# Reading a minibinder interface, swap by swap

A phenylalanine stands out at one end of this binding site, on a helical stretch where hydrophobic and acidic side chains mingle. It belongs to our target, a DUF4065 domain-containing protein from Leptospira.

Target sequence: MELNTQQSYFPYDKQKAIEAVSFFLEQVPEKKLAIITIVKLLYFSEREYLINNGEPLFGEELYSLPFGPVVSKTYDIIKSQEKLEKDVQLRKHFARVENFLILKKEFPISRLSRFELRHLKSIFEKFGHYTVAQLMDYCHDKDLTPEWKDPGNSRIPIYHGDLLRVWKVSNEDIKEIAALGDVYHEIEDFQNLSSVS

Starting minibinder, 89 residues: DDEDEDEDEDEDGKSRFGRFLPKRFRRAVRYFREKAKDATKEEIKKLVKKVLKKLEKLNGPNAKSFVKELLEIYLELSDFDDDDDDDDE

Modelled complex:
């Protein structure tokens, strides 16, 4: 069964996600944030963008974890010392120290629009000064993060369609957004098969 | 009642996304064109058929416009040897 990435309306945009990570790190004087803080900022950036604009910002795979919802693809990149060291661009701009990510050099903004940057700034203004404990409390609050389901010791996918429904986007809009996501998956599947013929 | 609250607020299919959804469908057209540019007529026909099936339950103007754009692209790509005037052969 196809899961979150295939249900996203757009493919994962790694470039946008990394630009957003750099943007958040730029917002603090130390240019250093806990990795879990970054992952939560990205989660709320994606959620708020999707529920307000009908499009995901990064095309991320979202999951409920025991400590709250996360973006998964960017998390897998920035939590991995190996992935940060192997990629020349990532190594040039980021360093991991324990559970923190440090910005060594500003990552150039090329994919994020001014509208998207204002969105990221508003997310940072709301959450950027939260401690990790405060973010976890927010993520476990059923009024503030109703989409989170306690996964026990596992993880539960958060589909973009379900997120929209939980946040009371109309059924008609959800049908169009979901159908658009299915269209993107059909086009991607077609290209992968056709490129062989 | 407001406690039942959270019925679909925009049943006419137009809400806070009105400006954004047309743009998102337009981007999908561009994506389709890029991915189909080297495909055969038969392959494009199959893709259009699958996409139409995903859209068949929608009656909104965005889905209808998207279908129209896909059909135009199909015709454009199928006319690669420019034979519409006349049916060469």
């Amino acid at each position: 069964m196809e899961l979150n990435t295939q249900q996203s309306y757009f493919p994962y945009d790694k470039q946008k996600a990394i630009e957003a990570v750099s943007f958040f790190l730029e917002q603090v004087p130390e240019k250093k944030l806990a990795i879990i803080t970054i992952v939560k900022l990205l989660y709320f950036s994606e959620r708020e963008y999707l529920i307000n604009n009908g499009e995901p910002l990064f095309g991320e795979e979202l999951y409920s974890l025991p400590f709250g919802p996360v973006v998964s693809k960017t998390y897998d990149i920035i939590k991995s010392q190996e992935k940060l060291e192997k990629d020349v661009q990532l190594r040039k701009h980021f360093a991991r120290v324990e559970n923190f990510l440090i910005l060594k050099k500003e990552f150039p903004i090329s994919r994020l629009s001014r509208f998207e940057l204002r969105h990221l700034k508003s997310i940072f203004e709301k959450f950027g000064h939260y401690t990790v404990a405060q973010l976890m409390d927010y993520c476990h609050d059923k009024d503030l993060t109703p989409e989170w389901k306690d996964p026990g010791n596992s993880r539960i996918p958060i589909y973009h369609g379900d997120l929209l429904r939980v946040w009371k986007v109309s059924n008609e809009d959800i049908k169009e957004i979901a159908a658009l996501g299915d269209v993107y998956h059909e086009i991607e599947d077609f290209q992968n098969l056709s490129s062989v013929s | 009642d407001d406690e039942d609250e959270d019925e679909d607020e925009d049943e006419d299919g137009k809400s806070r996304f009105g400006r954004f959804l047309p743009k998102r469908f337009r981007r999908a057209v561009r994506y389709f064109r890029e991915k189909a540019k080297d495909a055969t007529k038969e392959e494009i026909k199959k893709l259009v058929k699958k996409v139409l099936k995903k859209l068949e339950k929608l009656n909104g103007p965005n889905a209808k416009s998207f279908v129209k754009e896909l059909l135009e692209i199909y015709l454009e790509l199928s006319d690669f040897d420019d034979d519409d005037d006349d049916d060469d052969e």

Every structure and outcome here comes from computation, with nothing measured at the bench. Each step is compared with the parent, the best design so far. Residues belong to the binder unless marked as the target's.

## 1. Glu5→Asp and Leu47→Gln

True or false: these swaps favor binding.

Result: False; predicted binding is far worse. In the parent, Leu47 on helix 2 rests against target Glu186 and Phe190, while loop residue Glu5 has no lasting contact. The variant cannot be placed reliably on the target. A polar amide may suit that aromatic ring poorly, but neither swap is tested alone.

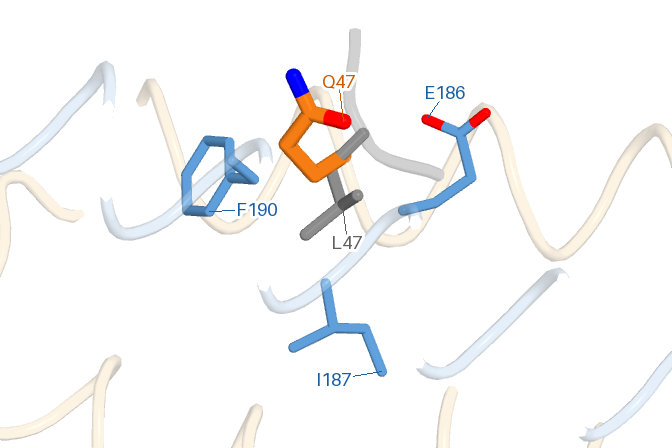
Leu47→Gln laid onto the parent's pose, with the old side chain gray, the new one orange, and target Glu186, Ile187 and Phe190 blue. The close-ups each come from a single predicted structure, whose polar contacts are dashed; the discussion ignores those that don't recur across predictions.

## 2. Glu43→Gln

Does Glu43→Gln hurt binding?

Result: No, it is predicted to be essentially neutral. Both side chains reach from helix 2 to target Phe190, so this contact seems not to need the negative charge. We keep the parent.

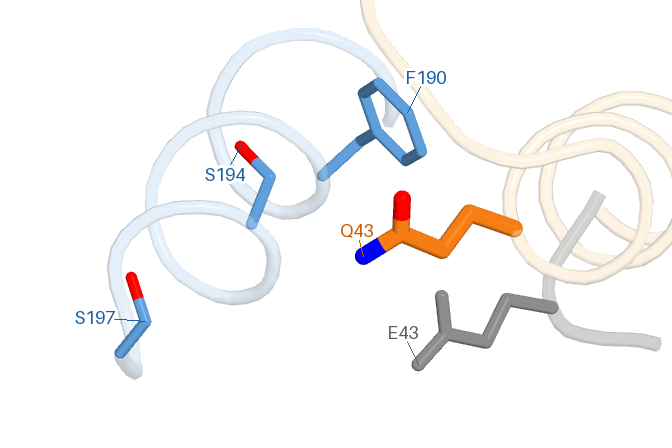
Glu43→Gln beside target Phe190, Ser194 and Ser197.

## 3. Lys54→Gln

Suppose we introduce Lys54→Gln. What happens to binding?

Result: It is expected to weaken. Lys54 on helix 2 lies against target Asp182 and Glu186, forming a salt bridge with the latter. With glutamine, the binder's placement becomes uncertain. This acidic patch probably favors a positive partner.

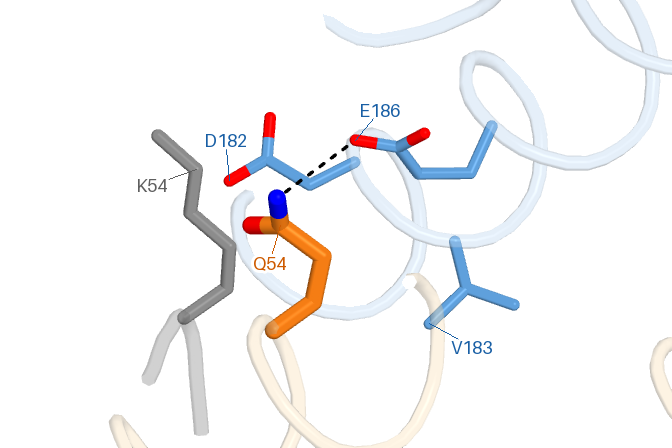
Lys54→Gln beside target Asp182, Val183 and Glu186.

## 4. Glu43→Lys and Leu58→Ile

How does this variant compare with the parent?

Result: It outperforms the parent in predicted affinity, and both swaps carry forward. Lys43 still meets target Phe190, while loop residue 58 keeps target Ala179 and leaves target Lys175. Elsewhere, Arg16 gains hydrogen bonds to the backbone of target Ile51 and Trp167, and Val51 shifts from target Val183 to target Glu186. Added positive charge may suit the acidic helix, although we cannot credit either swap separately.

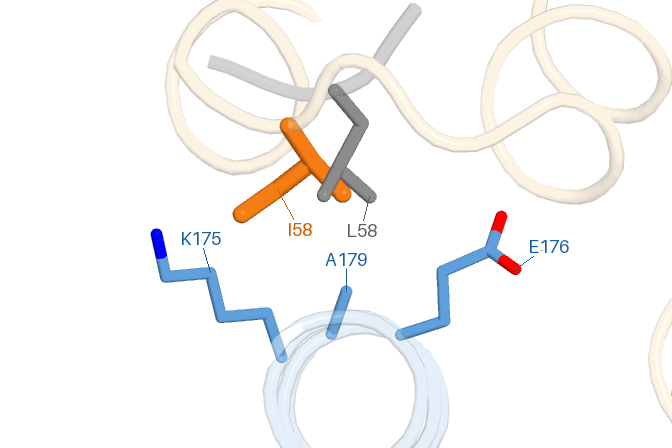
Leu58→Ile beside target Lys175, Glu176 and Ala179.

## 5. Phe20→Trp

Does Phe20→Trp enhance affinity?

Result: No, computed affinity is comparable. Phe20 on helix 1 touches target Asn53, whereas the larger tryptophan reaches target Phe115 instead. The trade appears even, and Phe20 stays.

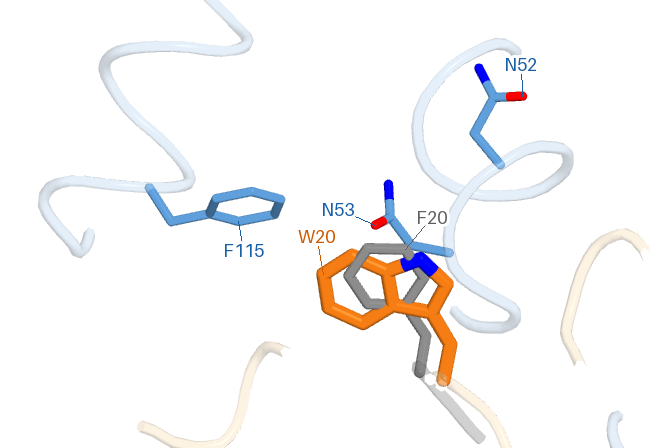
Phe20→Trp beside target Asn52, Asn53 and Phe115.

## 6. Lys46→Arg and Asn62→Lys

If the parent acquires these swaps, which way does binding move?

Result: Sharply downward, by prediction. Position 46 makes no stable contact either way. Asn62 on helix 3 hydrogen-bonds to target Glu176 through both side chain and backbone. Lysine substitutes a salt bridge, and Ala63 loses its backbone bond to that glutamate too.

Lys35 gains a hydrogen bond to target Gln191, and Val51 returns to target Val183. The lost bonds are the likeliest cause, though the swaps come together: an exposed charge pair need not replace a closely fitted network.

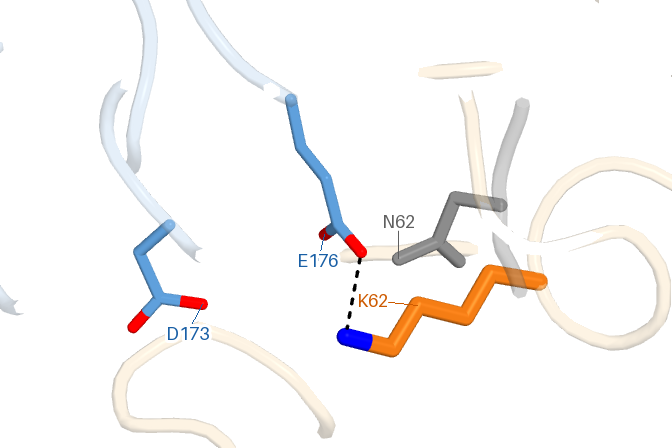
Asn62→Lys beside target Asp173 and Glu176.

## 7. Leu55→Gln

True or false: Leu55→Gln favors binding.

Result: False; modelled binding falls steeply. Leu55 on helix 2 nestles against target Ala179 and Val183. Glutamine offers only a hydrogen bond to the backbone of target Ala179, apparently poor compensation for that hydrophobic fit.

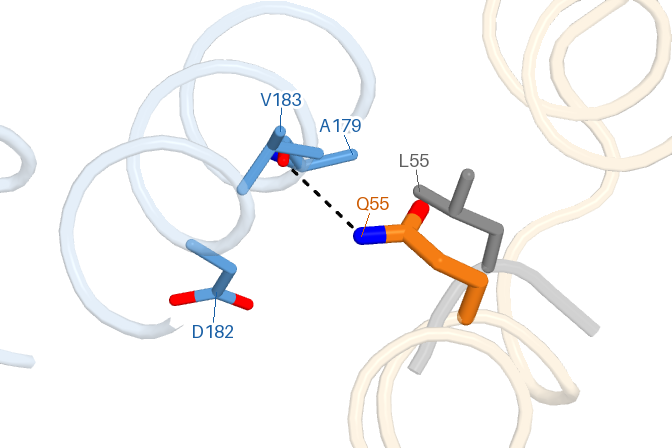
Leu55→Gln beside target Ala179, Asp182 and Val183.

## 8. Arg24→His

Would Arg24→His cost us any binding?

Result: No, it is predicted to help, and His24 joins the parent. Arg24 on helix 1 makes a salt bridge with target Glu55 and a hydrogen bond to target Tyr49. Histidine gives these up but still touches the glutamate, hydrogen-bonds to the backbone of target Asn53 and meets target Leu180. A compact ring may fit this partly polar, partly hydrophobic spot better than a long charged chain.

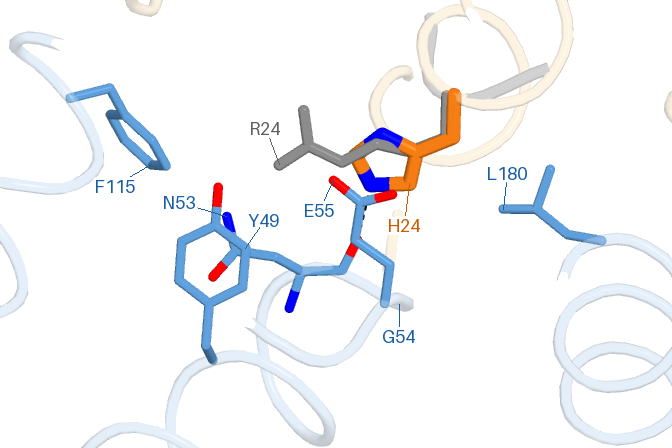
Arg24→His among target Tyr49, Asn53, Glu55 and Leu180.

## 9. Arg16→Leu

Suppose we make Arg16→Leu. What becomes of binding?

Result: It weakens in the prediction. Loop residue Arg16 leans on target Val169 and hydrogen-bonds to the backbone of target Ile51 and Trp167. Leucine merely grazes target Asn52. Leu21 picks up target Asp173, but Phe20 loses target Phe115, which it touches in this parent. The loop's reduced contact plausibly explains the decline.

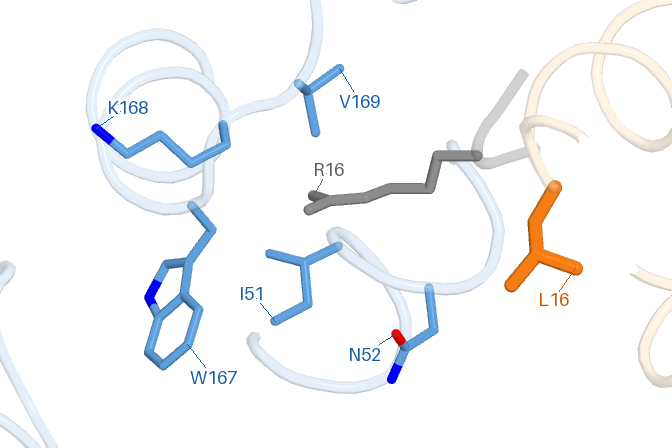
Arg16→Leu beside target Ile51, Asn52, Trp167 and Val169.

## 10. Ala39→Trp and Ile58→Val

How does this pair of loop swaps measure up?

Result: It closely matches the parent in predicted affinity and is not kept. Trp39 retains target Phe190 and adds target Gln191, while Val58 still touches target Ala179. Lys46 gains target Phe190 and Leu47 gains target Ile187, but Lys50 leaves target Glu186. Extra contact does not guarantee improvement.

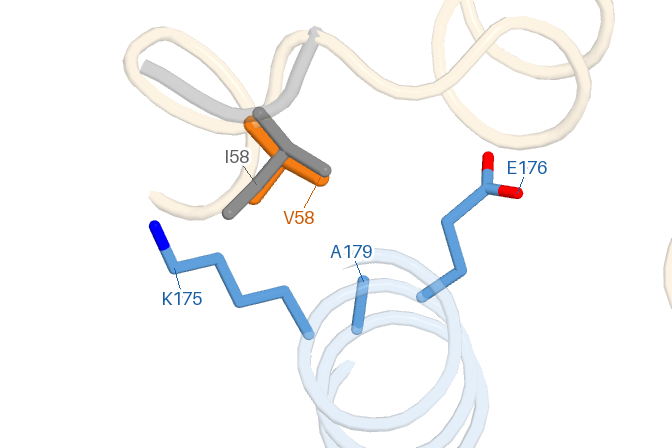
Ile58→Val beside target Lys175, Glu176 and Ala179.

## 11. Glu3→Asp and Asp38→Gly

Does this variant show enhanced affinity?

Result: No, computed affinity is diminished. Neither loop position holds on to the target, before or after. Val51 gains target Val183 and Phe20 loses target Phe115, but the contacts offer no clear explanation.

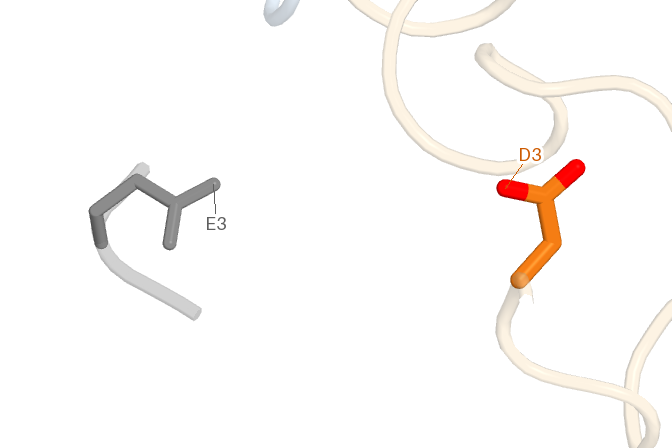
Glu3→Asp with the parent laid onto the new pose and no target residue close enough to draw.

## 12. Ala28→Val

If the parent takes on Ala28→Val, where does binding go?

Result: Far downward, as modelled. Ala28 on helix 1 sits against target Tyr184. Valine also touches target Leu180 and Val183, while Phe20 loses target Phe115. Its branched side chain may crowd closely fitted helices, and valine also favors helical structure less than alanine does.

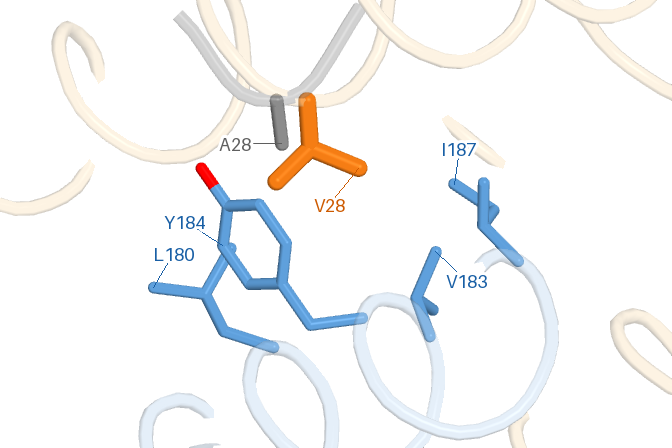
Ala28→Val beside target Leu180, Val183, Tyr184 and Ile187.

## 13. Lys23→Arg and Glu34→Tyr

True or false: together, these swaps favor binding.

Result: False; predicted binding is about the same, and the parent stands. Neither helix 1 position engages the target in either design, which probably explains the tolerance. Lys35 gains a hydrogen bond to target Gln191 without evident benefit.

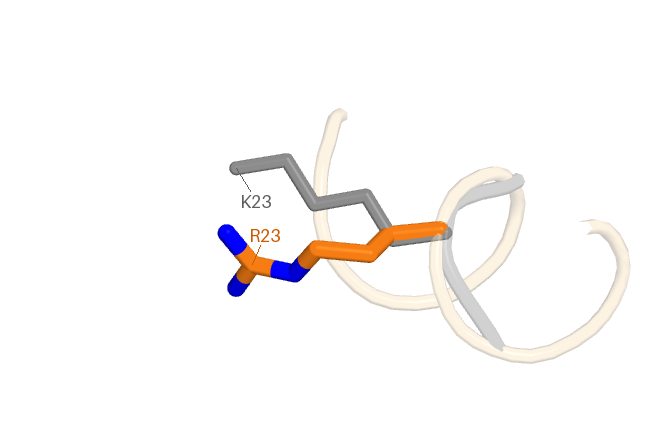
Lys23→Arg, with no target residue close enough to draw.

## 14. Ser15→Thr and Arg16→Leu

Do these neighboring swaps hurt binding?

Result: Yes, predicted binding suffers. Thr15 preserves serine's hydrogen bond to target Asp173 and also presses against it. Leu16 keeps none of arginine's contacts, and Phe20 again leaves target Phe115. Since Arg16→Leu alone also does worse, it is the likely cause.

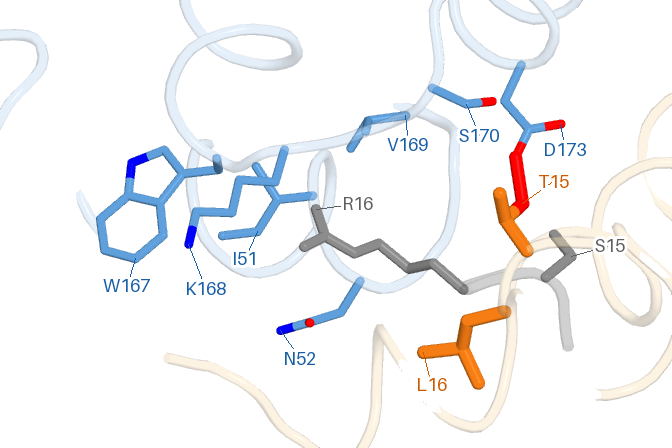
Ser15→Thr and Arg16→Leu near target Ile51, Trp167, Val169 and Asp173.

## 15. Lys23→Arg and Phe32→Ile

Suppose both swaps enter helix 1. What happens?

Result: Binding is expected to weaken. Position 23 remains out of contact, and its swap is tolerated in step 13, so suspicion falls on position 32. Isoleucine still touches target Ile187, and Val51 gains target Val183, leaving the decline unexplained by contacts alone. Perhaps the flat ring fits better.

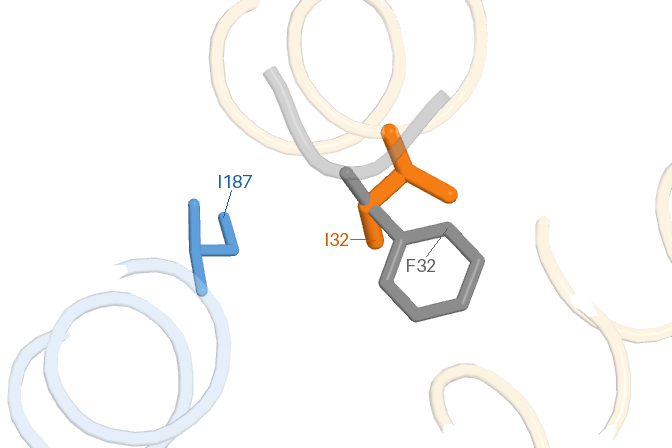
Phe32→Ile beside target Ile187.

## 16. Arg16→Gln

How does Arg16→Gln compare with the parent?

Result: It is a close match in computed affinity, and Arg16 stays. Glutamine loses the hydrogen bonds to the target's backbone yet remains against target Val169, while Lys57 newly touches target Met1. Set beside leucine, this suggests that a long polar side chain reaching target Val169 matters more than the charge or those bonds.

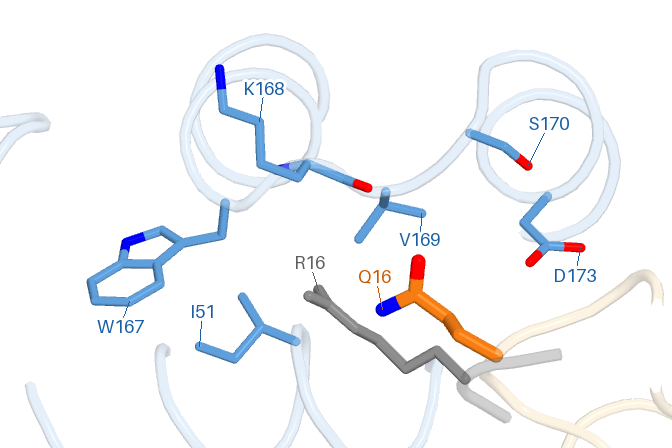
Arg16→Gln near target Ile51, Trp167 and Val169.

## What this target wants

The best design comes from step 8 and carries Arg24→His, Glu43→Lys and Leu58→Ile. Its predicted binding is far better than the starting design's, and its interface is modelled with confidence.

Final sequence: DDEDEDEDEDEDGKSRFGRFLPKHFRRAVRYFREKAKDATKEKIKKLVKKVLKKLEKINGPNAKSFVKELLEIYLELSDFDDDDDDDDE

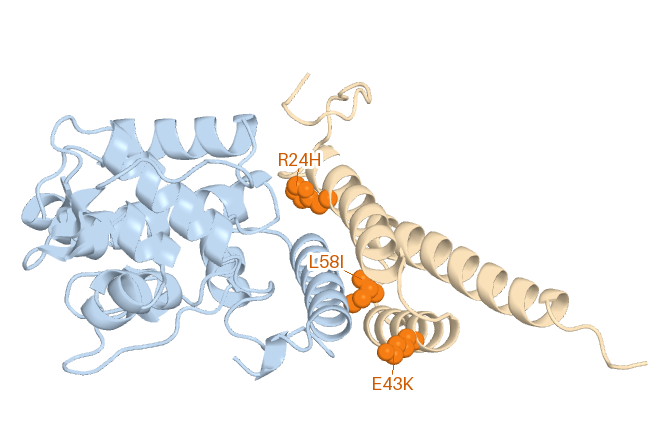
The final complex, with the target pale blue, the binder pale orange and side chains that differ from the start as orange spheres.

The predictions favor a snug hydrophobic face along the target's helix: small Ala28 against target Tyr184, Leu55 against target Ala179 and, judging from paired swaps, Leu47 against target Phe190 and aromatic Phe32 against target Ile187. Phe17, Phe25 and Tyr31 also line the interface but go untested.

Around that face, they favor specific polar partners: positive Lys54 at target Glu186, compact His24 between target Asn53 and Leu180, arginine or glutamine at position 16 and, probably, hydrogen-bonding Asn62 at target Glu176. Positions 20, 39, 43 and 58 tolerate some variety.

They argue against putting polar side chains on the hydrophobic face, adding branched bulk at 28, neutralizing 54, placing leucine at 16, or trading the hydrogen bonds at 62 for a salt bridge.